The starting design was an 86-residue minibinder with four helices, set against a serine aminopeptidase S33 domain-containing protein from Gammaproteobacteria. The structures and binding outcomes described here are predictions, with no measurements behind them.

Target sequence: MADLHSFTELPLVRGELLEIRPGRRLSVAHRPGTRHADTVVFFGHGGGGNKDQWRELWRHLGEQGYSLVAWDLLGHGDSEKPRQAAAYAWDELVADQLQIIQRYAGRRNVLVAHSFGTGLALSAALEQPRRLPGVTVAGALLLGTALQRPLGRGGLLGLPAWLLEILRPLLSRGFRQKAWHPTVDPALLAYEERLTRRNRLYVFKALLQSAQWPDASALAGLTLPTRVLAGDSDGLTPASGGEALARHLPQGSFQLLERCGHQLMLERPGEVLAAFQALLEHLEPSAG

Starting binder: MSKYEKLFSDEVLEEFRERHPDEYEDFKKEYDRVKKKVKSGGKLSPSTKLFLAALAFFFTDDGSEDSEEVAENLERAAEEVLEERQ

The two are predicted to dock like this:
Amino acid sequence: MADLHSFTELPLVRGELLEIRPGRRLSVAHRPGTRHADTVVFFGHGGGGNKDQWRELWRHLGEQGYSLVAWDLLGHGDSEKPRQAAAYAWDELVADQLQIIQRYAGRRNVLVAHSFGTGLALSAALEQPRRLPGVTVAGALLLGTALQRPLGRGGLLGLPAWLLEILRPLLSRGFRQKAWHPTVDPALLAYEERLTRRNRLYVFKALLQSAQWPDASALAGLTLPTRVLAGDSDGLTPASGGEALARHLPQGSFQLLERCGHQLMLERPGEVLAAFQALLEHLEPSAG
Amino acid sequence: MSKYEKLFSDEVLEEFRERHPDEYEDFKKEYDRVKKKVKSGGKLSPSTKLFLAALAFFFTDDGSEDSEEVAENLERAAEEVLEERQ
Repeated sequence: MADLHSFTELPLVRGELLEIRPGRRLSVAHRPGTRHADTVVFFGHGGGGNKDQWRELWRHLGEQGYSLVAWDLLGHGDSEKPRQAAAYAWDELVADQLQIIQRYAGRRNVLVAHSFGTGLALSAALEQPRRLPGVTVAGALLLGTALQRPLGRGGLLGLPAWLLEILRPLLSRGFRQKAWHPTVDPALLAYEERLTRRNRLYVFKALLQSAQWPDASALAGLTLPTRVLAGDSDGLTPASGGEALARHLPQGSFQLLERCGHQLMLERPGEVLAAFQALLEHLEPSAG
Repeated sequence: MSKYEKLFSDEVLEEFRERHPDEYEDFKKEYDRVKKKVKSGGKLSPSTKLFLAALAFFFTDDGSEDSEEVAENLERAAEEVLEERQ
């Protein structure tokens, strides 16, 4: 269970607004490492989230001396929020991630991603050998993922954005029921809802409509060690989907977290940290 | 009808603009279309019914029993519009 004494504080993962690509201004947080500075961890949040959701891992891994990078996706958190759906095209989001990786890469780079962000991380890892040949993506930790993009194109997301905003109280209740374990601390829930209240539903709609999850053939070619975690009570990305994804990866492994919903890094930060450490033990040493 | 006319006011437009500035222009366009349609009378299309249900929900979302009934009406109206498009 998360340590809750920090829930009354402002966001802990703070970024700087950078134009990482022409017309793409993103809030990027970077904590240079110490003892393990050559290992860089890249944190990619999911749809409707923000980089502060990594705060528990950020604090612990930073204290251990790793270099850390987290960013707000376009349209999220403190990043620029253009109205045009084309700004949220899958290729544009993947290119943003690749540029961030290129800018901050160390000798050994590890991707940690959540939900929608796992699709982007997988796509970036698949593109990395061609697009960033001097970079080593050594491993990935994927939280709350699926074999195919998590939501279809239709349903409520077909409604106009102004209507989705009116529906937000209902959508938030439904998201809460599907995303969080029933026993989640109300203080954590309230804190997260306060932090994400500013999310724009036109962005969420555009992201889901643009999603292009790698197919099975592409996944079979992704040879990096990849650990997939799923919550046993996740109503948004059921564990069976993440388990199936892990089976399609040549070096995939799967771990089910008990009494855990969709927000794994917030609900079970200790278990997520342990899984990250286990992943590192399977990787080549960064160097002495 | 008279029950629908009270849903239209400058206060609604101002509150929506304050809460959802990014969506205001599209909302205002639909608001004006539906206001005109309600005044003229006649049969209400599924999209017009959806907008009226959305306005009712916007006024009454406070967790009360009335709010729950309005929310259920809004969900039903949204489903009808989505089914029509499919």

The binder lay along a largely helical, hydrophobic stretch of the target. Its Phe16, Phe27, Phe51 and Ala54 gathered around target Trp162 and Ile166, while its Phe57 reached from Ile166 to Pro169 and Leu170. The fourth helix covered target Leu167 and Leu170 and extended to Leu156 and Leu159. At a more polar edge, binder Asp22 and Glu23 formed salt bridges with target Arg200 and Arg83, respectively.

Each candidate was compared with the parent sequence, meaning the best design up to that point.

## Candidate 1: F16H and A54G

Phe16, in the binder's first helix, rested against target Trp162 and Ile166, and Ala54, in the third, also met Ile166. With histidine and glycine in their places, predicted binding was greatly reduced.

His16 held no steady contact, Gly54 only grazed Ile166, and binder Phe57 lost target Ile166 and Leu170. A new salt bridge from binder Glu68 to target Arg173 did not compensate. Loss of hydrophobic cover was the likely cause, although the two mutations could not be judged separately. Neither was kept.

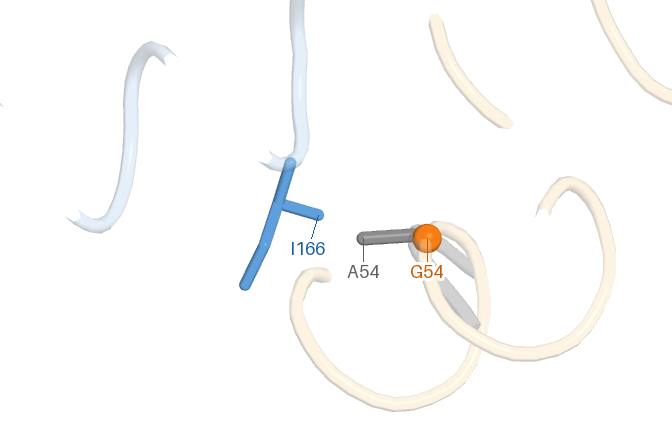
A54G beside target Ile166, with the old binder laid onto the new pose; the old side chain is gray, the new one orange and the target blue. These views use one predicted model apiece and draw its polar contacts as dashes; some don't hold up in repeat predictions, and the text doesn't count them.

## Candidate 2: L74W and L82F

Two leucines in the binder's fourth helix became aromatic. Leu74 had touched target Leu167, and Leu82 had lain across Gly155, Leu156 and Leu159. The pair was predicted to be tolerated, but brought no advantage and was set aside.

Trp74 reached both Leu167 and Leu170 of the target, whereas Phe82 found no stable partner and binder Arg85 lost its hydrogen bond to the target backbone. Gains at one end of the helix may have offset losses at the other.

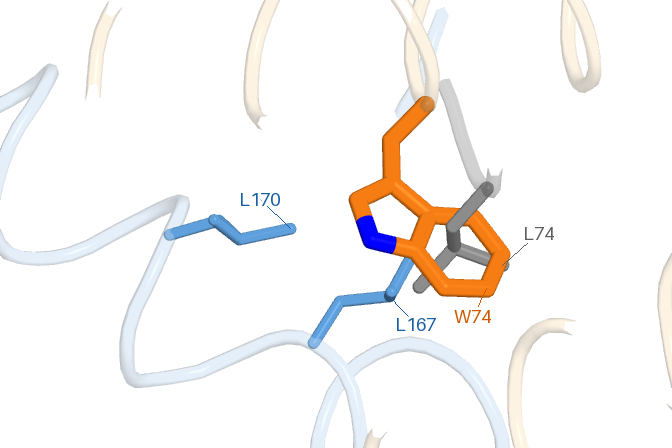
L74W with target Leu167 and Leu170, the old binder superimposed on the new pose.

## Candidate 3: K49R

Lys49, in the binder's third helix, had no lasting contact with the target. Exchanging it for arginine left predicted binding unchanged, and the parent sequence stood. Arg49 likewise stayed out of the interface, so a swap that preserved the positive charge probably had little to act on.

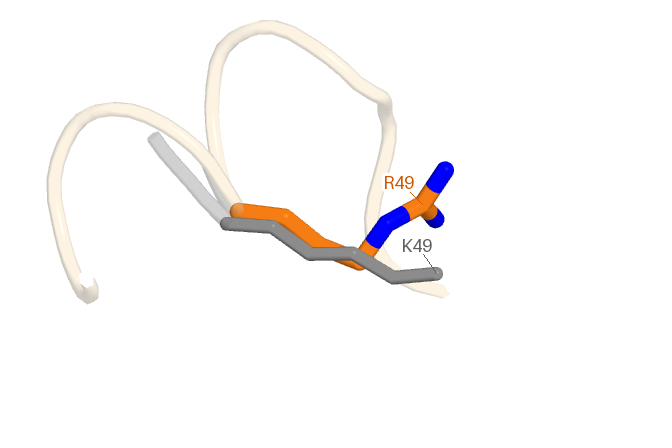
K49R, with no target residue near enough to be drawn.

## Candidate 4: E23M

Glu23, in the binder's second helix, lay against target Ala161 and Trp162 and paired with Arg83, but also sat near the like charge of Glu165. Its mutation to methionine was disfavored by the calculation and was dropped.

Met23 touched target Ala161, Trp162 and Glu165 but could form no salt bridge. Binder Asp22 switched from target Arg200 to Arg83. Losing an acidic partner for these arginines may have cost more than was gained by relieving the repulsion.

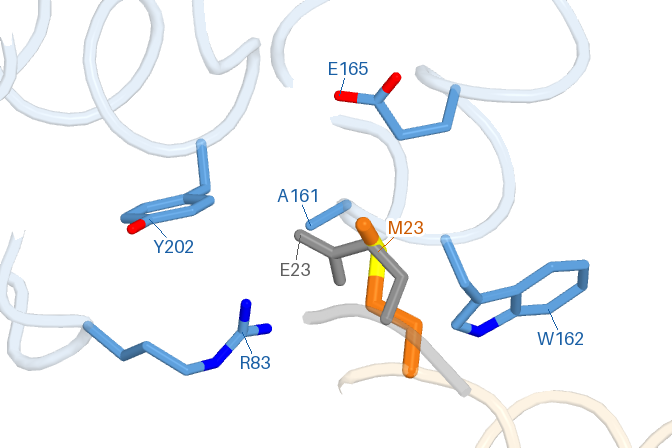
E23M among target Arg83, Ala161, Trp162, Glu165 and Tyr202.

## Candidate 5: F51T

In the binder's third helix, Phe51 leaned on target Trp162. Substituting the much smaller threonine was predicted to be advantageous, and this candidate became the parent sequence.

Thr51 still touched Trp162. Elsewhere, binder Glu23 settled against target Glu165, and binder Phe27 lost contact with Ile166. These shifts do not clearly explain the gain. One possibility is that the phenyl ring had crowded a tryptophan already flanked by aromatic side chains.

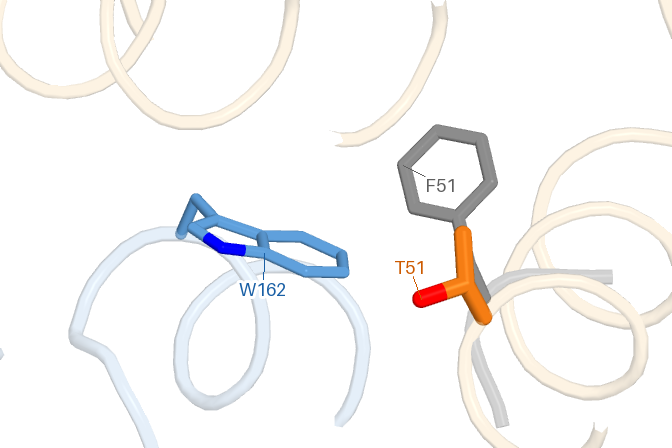
F51T next to target Trp162.

## Candidate 6: F16A

This mutation cut binder Phe16 back to alanine, removing the ring that spanned target Trp162 and Ile166. It was predicted to be severely damaging, and phenylalanine was retained.

Ala16 made no persistent contact, and the return of binder Phe27 to target Ile166 did not make up for it. As a single mutation, this showed that position 16 mattered in its own right, most likely because a methyl group cannot cover the surface that the ring had buried.

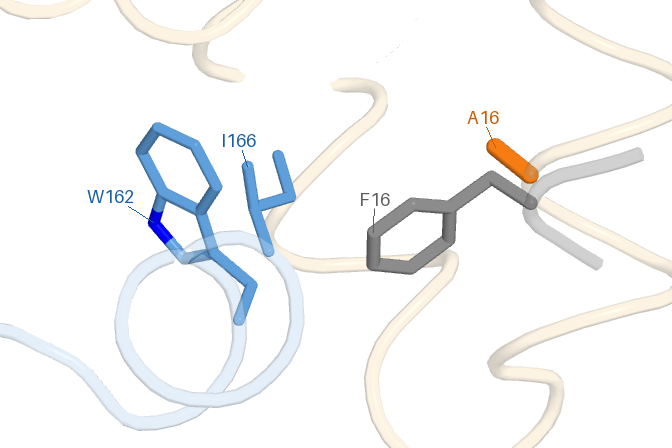
F16A with target Trp162 and Ile166.

## Candidate 7: R85H

Near the end of the binder's fourth helix, Arg85 only brushed target Gly158 in the parent sequence. Histidine there was predicted to be harmless, though no better, and was not adopted. His85 had no regular contact with the target, which suggests that the arginine's glancing touch had contributed little.

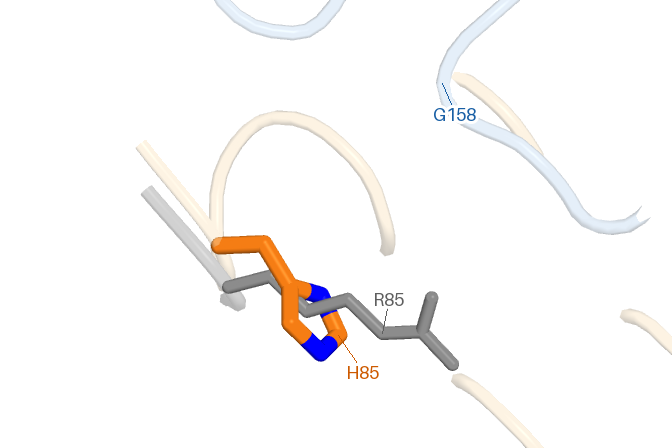
R85H near target Gly158.

## Candidate 8: F57Q and A71G

Binder Phe57, in the third helix, covered target Ile166, Pro169 and Leu170, while Ala71, in the fourth, also met Leu170. Changing them to glutamine and glycine was expected to hurt binding, so both mutations were discarded.

Gln57 kept only the Ile166 contact, and Gly71 scarcely reached Leu170. The target's nonpolar surface was probably left less well covered, and glycine may also have loosened the helix. The share due to each mutation was unresolved.

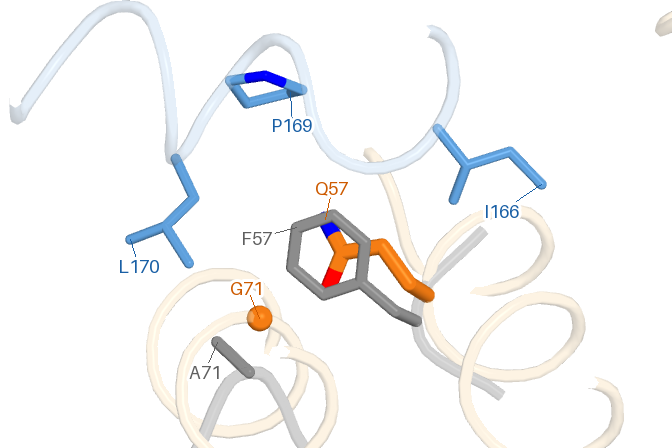
F57Q and A71G facing target Ile166, Pro169 and Leu170.

## Candidate 9: H20N

His20 sat in the loop between the binder's first two helices, against target Glu165. Predicted binding was improved when it became asparagine, and the mutation joined F51T in the parent sequence.

Asn20 kept the Glu165 contact and added a hydrogen bond to target Arg200, which lost its salt bridge to binder Asp22. In the resulting model, binder Glu23 paired with Arg200 and Asp22 with target Arg83. A compact amide, whose oxygen readily accepts a hydrogen bond from arginine, may fit this charged edge better than an imidazole ring.

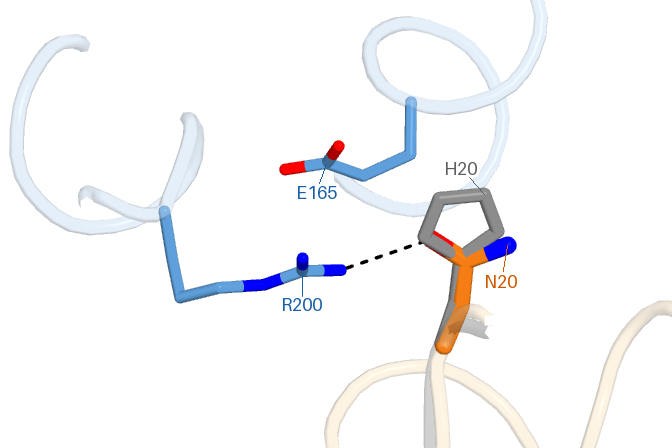
H20N with target Glu165 and Arg200.

## Candidate 10: E23I and E75L

Two binder glutamates were made hydrophobic. Glu23 had contacted target Ala161, Trp162 and Glu165 besides pairing with Arg200, while Glu75, in the fourth helix, had only skimmed Leu170. The calculation neither favored nor disfavored the combination, and the parent sequence stayed.

Ile23 gave up the salt bridge, kept the other contacts and added target Tyr202, and Leu75 settled onto Leu170. Binder Asp22 left target Arg83 and Tyr202 for Arg200. New hydrophobic contact may have balanced the lost charge pairing.

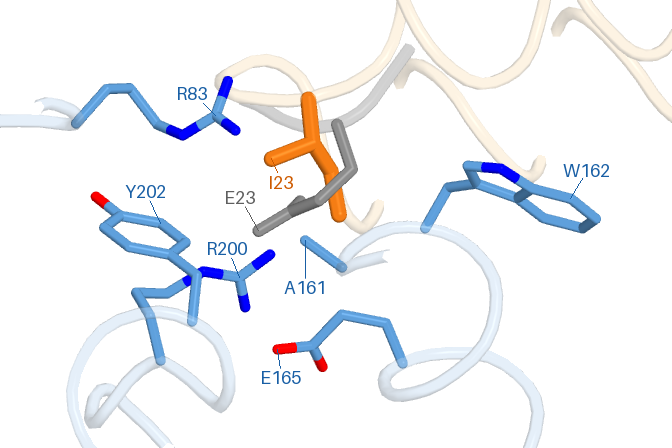
E23I surrounded by target Arg83, Ala161, Trp162, Glu165, Arg200 and Tyr202.

## Candidate 11: N20H and E30D

Binder Asn20, which touched target Glu165 and hydrogen-bonded to Arg200, was returned to histidine. At the same time Glu30, lying against target Trp162 from the second helix, was shortened to aspartate. Together these mutations were predicted to be harmful and were rejected.

His20 also hydrogen-bonded to Arg200 but lost Glu165, while Asp30 stayed on Trp162 and gained a hydrogen bond to it. Binder Asp22 lost its salt bridge to target Arg83. The result agreed with the earlier preference for asparagine and suggested that it involved more than the hydrogen bond, although E30D may have contributed to the decline.

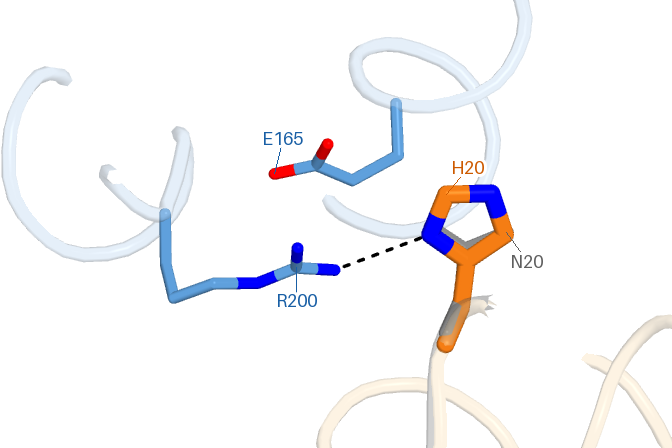
N20H beside target Glu165 and Arg200.

## Candidate 12: F16Y

Tyrosine added a hydroxyl to the ring of binder Phe16, where it lay on target Trp162 and Ile166. Predicted binding was essentially unchanged, so phenylalanine remained.

Tyr16 preserved both contacts and formed a hydrogen bond to the backbone of Trp162. Set beside the alanine and histidine variants, this pointed to a six-membered aromatic ring as the useful feature. The new bond may merely have repaid the cost of removing the hydroxyl from water.

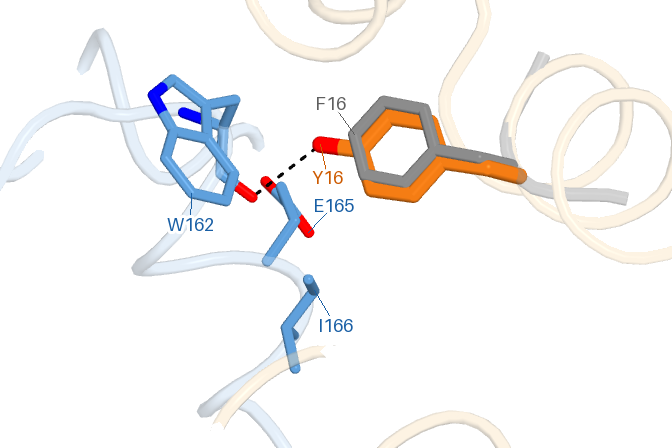
F16Y with target Trp162, Glu165 and Ile166.

## Candidate 13: E68S and E75L

Both mutations fell in the binder's fourth helix, where Glu68 had no consistent target contact and Glu75 made only a marginal one with Leu170. The pair was expected to help, and both were carried into the parent sequence.

Ser68 remained off the interface, Leu75 rested on target Leu170, and binder Leu82 gained contact with Gly158. Leucine is a more natural neighbor for Leu170 than a carboxylate, which makes it a plausible source of the gain. However, E75L was never tested alone and had given no net benefit alongside E23I, so a role for Ser68 could not be excluded.

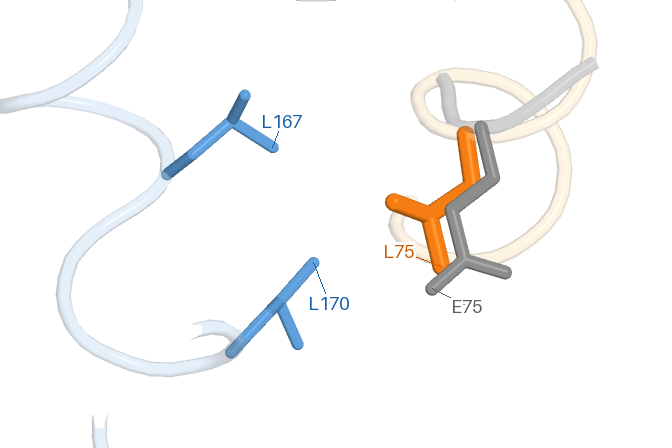
E75L alongside target Leu167 and Leu170.

## Candidate 14: E23K

This mutation reversed the charge of binder Glu23, which paired with target Arg200 and lay against Ala161, Trp162 and the similarly charged Glu165. The calculation strongly disfavored it, and glutamate was kept.

Lys23 did form a salt bridge with Glu165, and others appeared farther along the interface. Yet the pairing with Arg200 vanished, binder Asn20 lost its hydrogen bond to that arginine, and binder Asp22 lost both its backbone hydrogen bond to target Arg83 and its contact with Tyr202. A positive charge near the arginines probably upset the whole polar network, which would explain why lysine fared worse than the uncharged replacements.

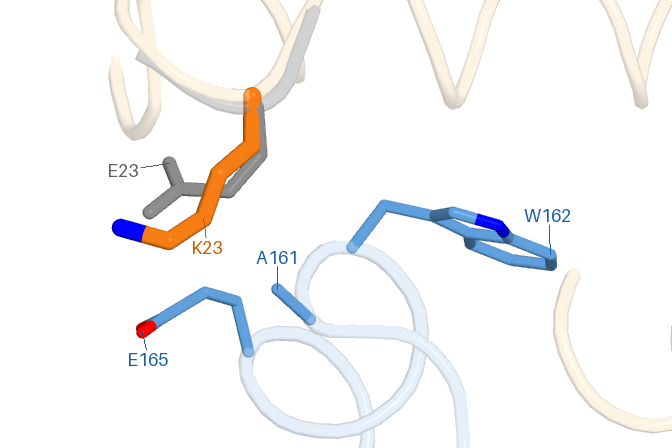
E23K with target Ala161, Trp162 and Glu165, the old binder overlaid on the new pose.

## Candidate 15: F59P

Phe59, in the binder's third helix, made no sustained contact with the target. Proline in its place was predicted to be tolerated, without a gain that would change the parent sequence.

Pro59 also stayed clear of the target, and binder Leu82 slipped off target Gly158. Proline usually disrupts helices, but this position may be close enough to the helix end to accommodate it.

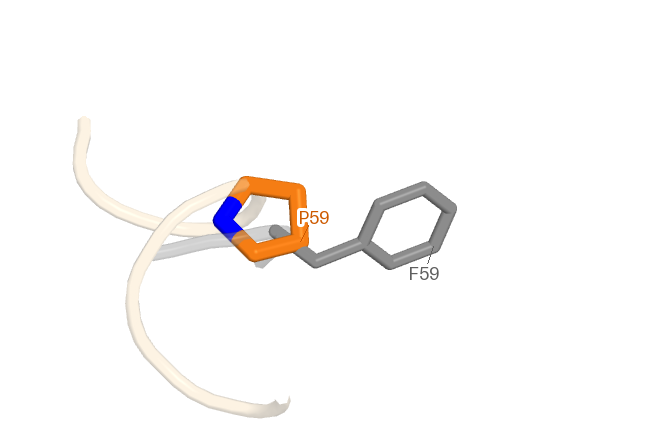
F59P, with no target residue close enough to show.

## Candidate 16: D22S

Early in the binder's second helix, Asp22 touched target Tyr202 and engaged Arg83 through packing, a salt bridge and a backbone hydrogen bond. Mutation to serine was expected neither to help nor to hurt, and was not taken forward.

Ser22 retained only simple contact with Arg83. The contacts do not explain so small an effect, though salt bridges at an interface rim often contribute little because water competes for the charges.

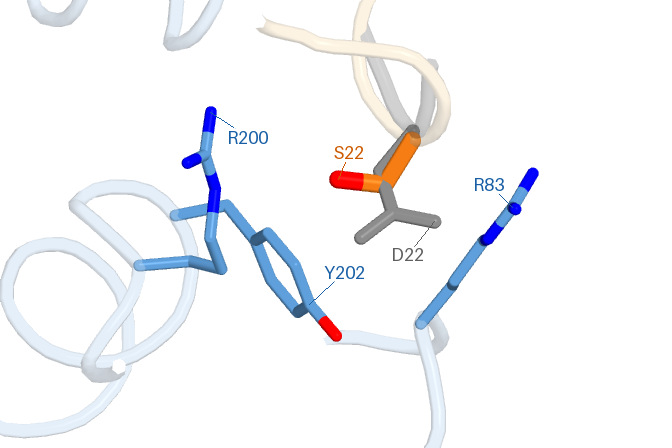
D22S near target Arg83, Arg200 and Tyr202.

## The resulting design

The best design was candidate 13, carrying H20N, F51T, E68S and E75L. Its predicted binding was greatly improved over the start, and its interface was modelled with confidence.

Final binder: MSKYEKLFSDEVLEEFRERNPDEYEDFKKEYDRVKKKVKSGGKLSPSTKLTLAALAFFFTDDGSEDSSEVAENLLRAAEEVLEERQ

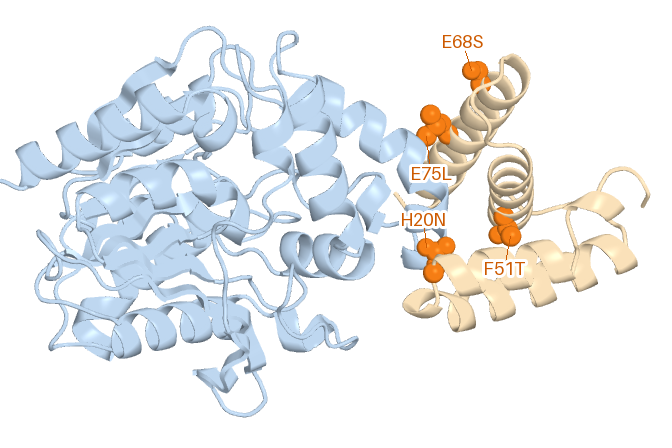
The whole final complex, with the target pale blue, the binder pale orange and the side chains that differ from the start as orange spheres.

For this target, the predictions favor hydrophobic cover over Trp162, Ile166, Leu167 and Leu170. Binder position 16 calls for phenylalanine or tyrosine, whereas position 51 does better with a small threonine than with another ring. Nonpolar residues also appear suitable at binder positions 54, 57, 71 and 75, although that evidence comes from paired mutations.

At the polar edge, the predictions favor binder Asn20 and Glu23 facing target Arg200, while binder Asp22 can give way to serine. They argue against removing the ring at position 16, placing methionine or especially lysine at 23, and thinning the hydrophobic face with glycine and polar side chains. An added hydrogen bond or salt bridge was no guarantee of better predicted binding, particularly when neighboring contacts were lost.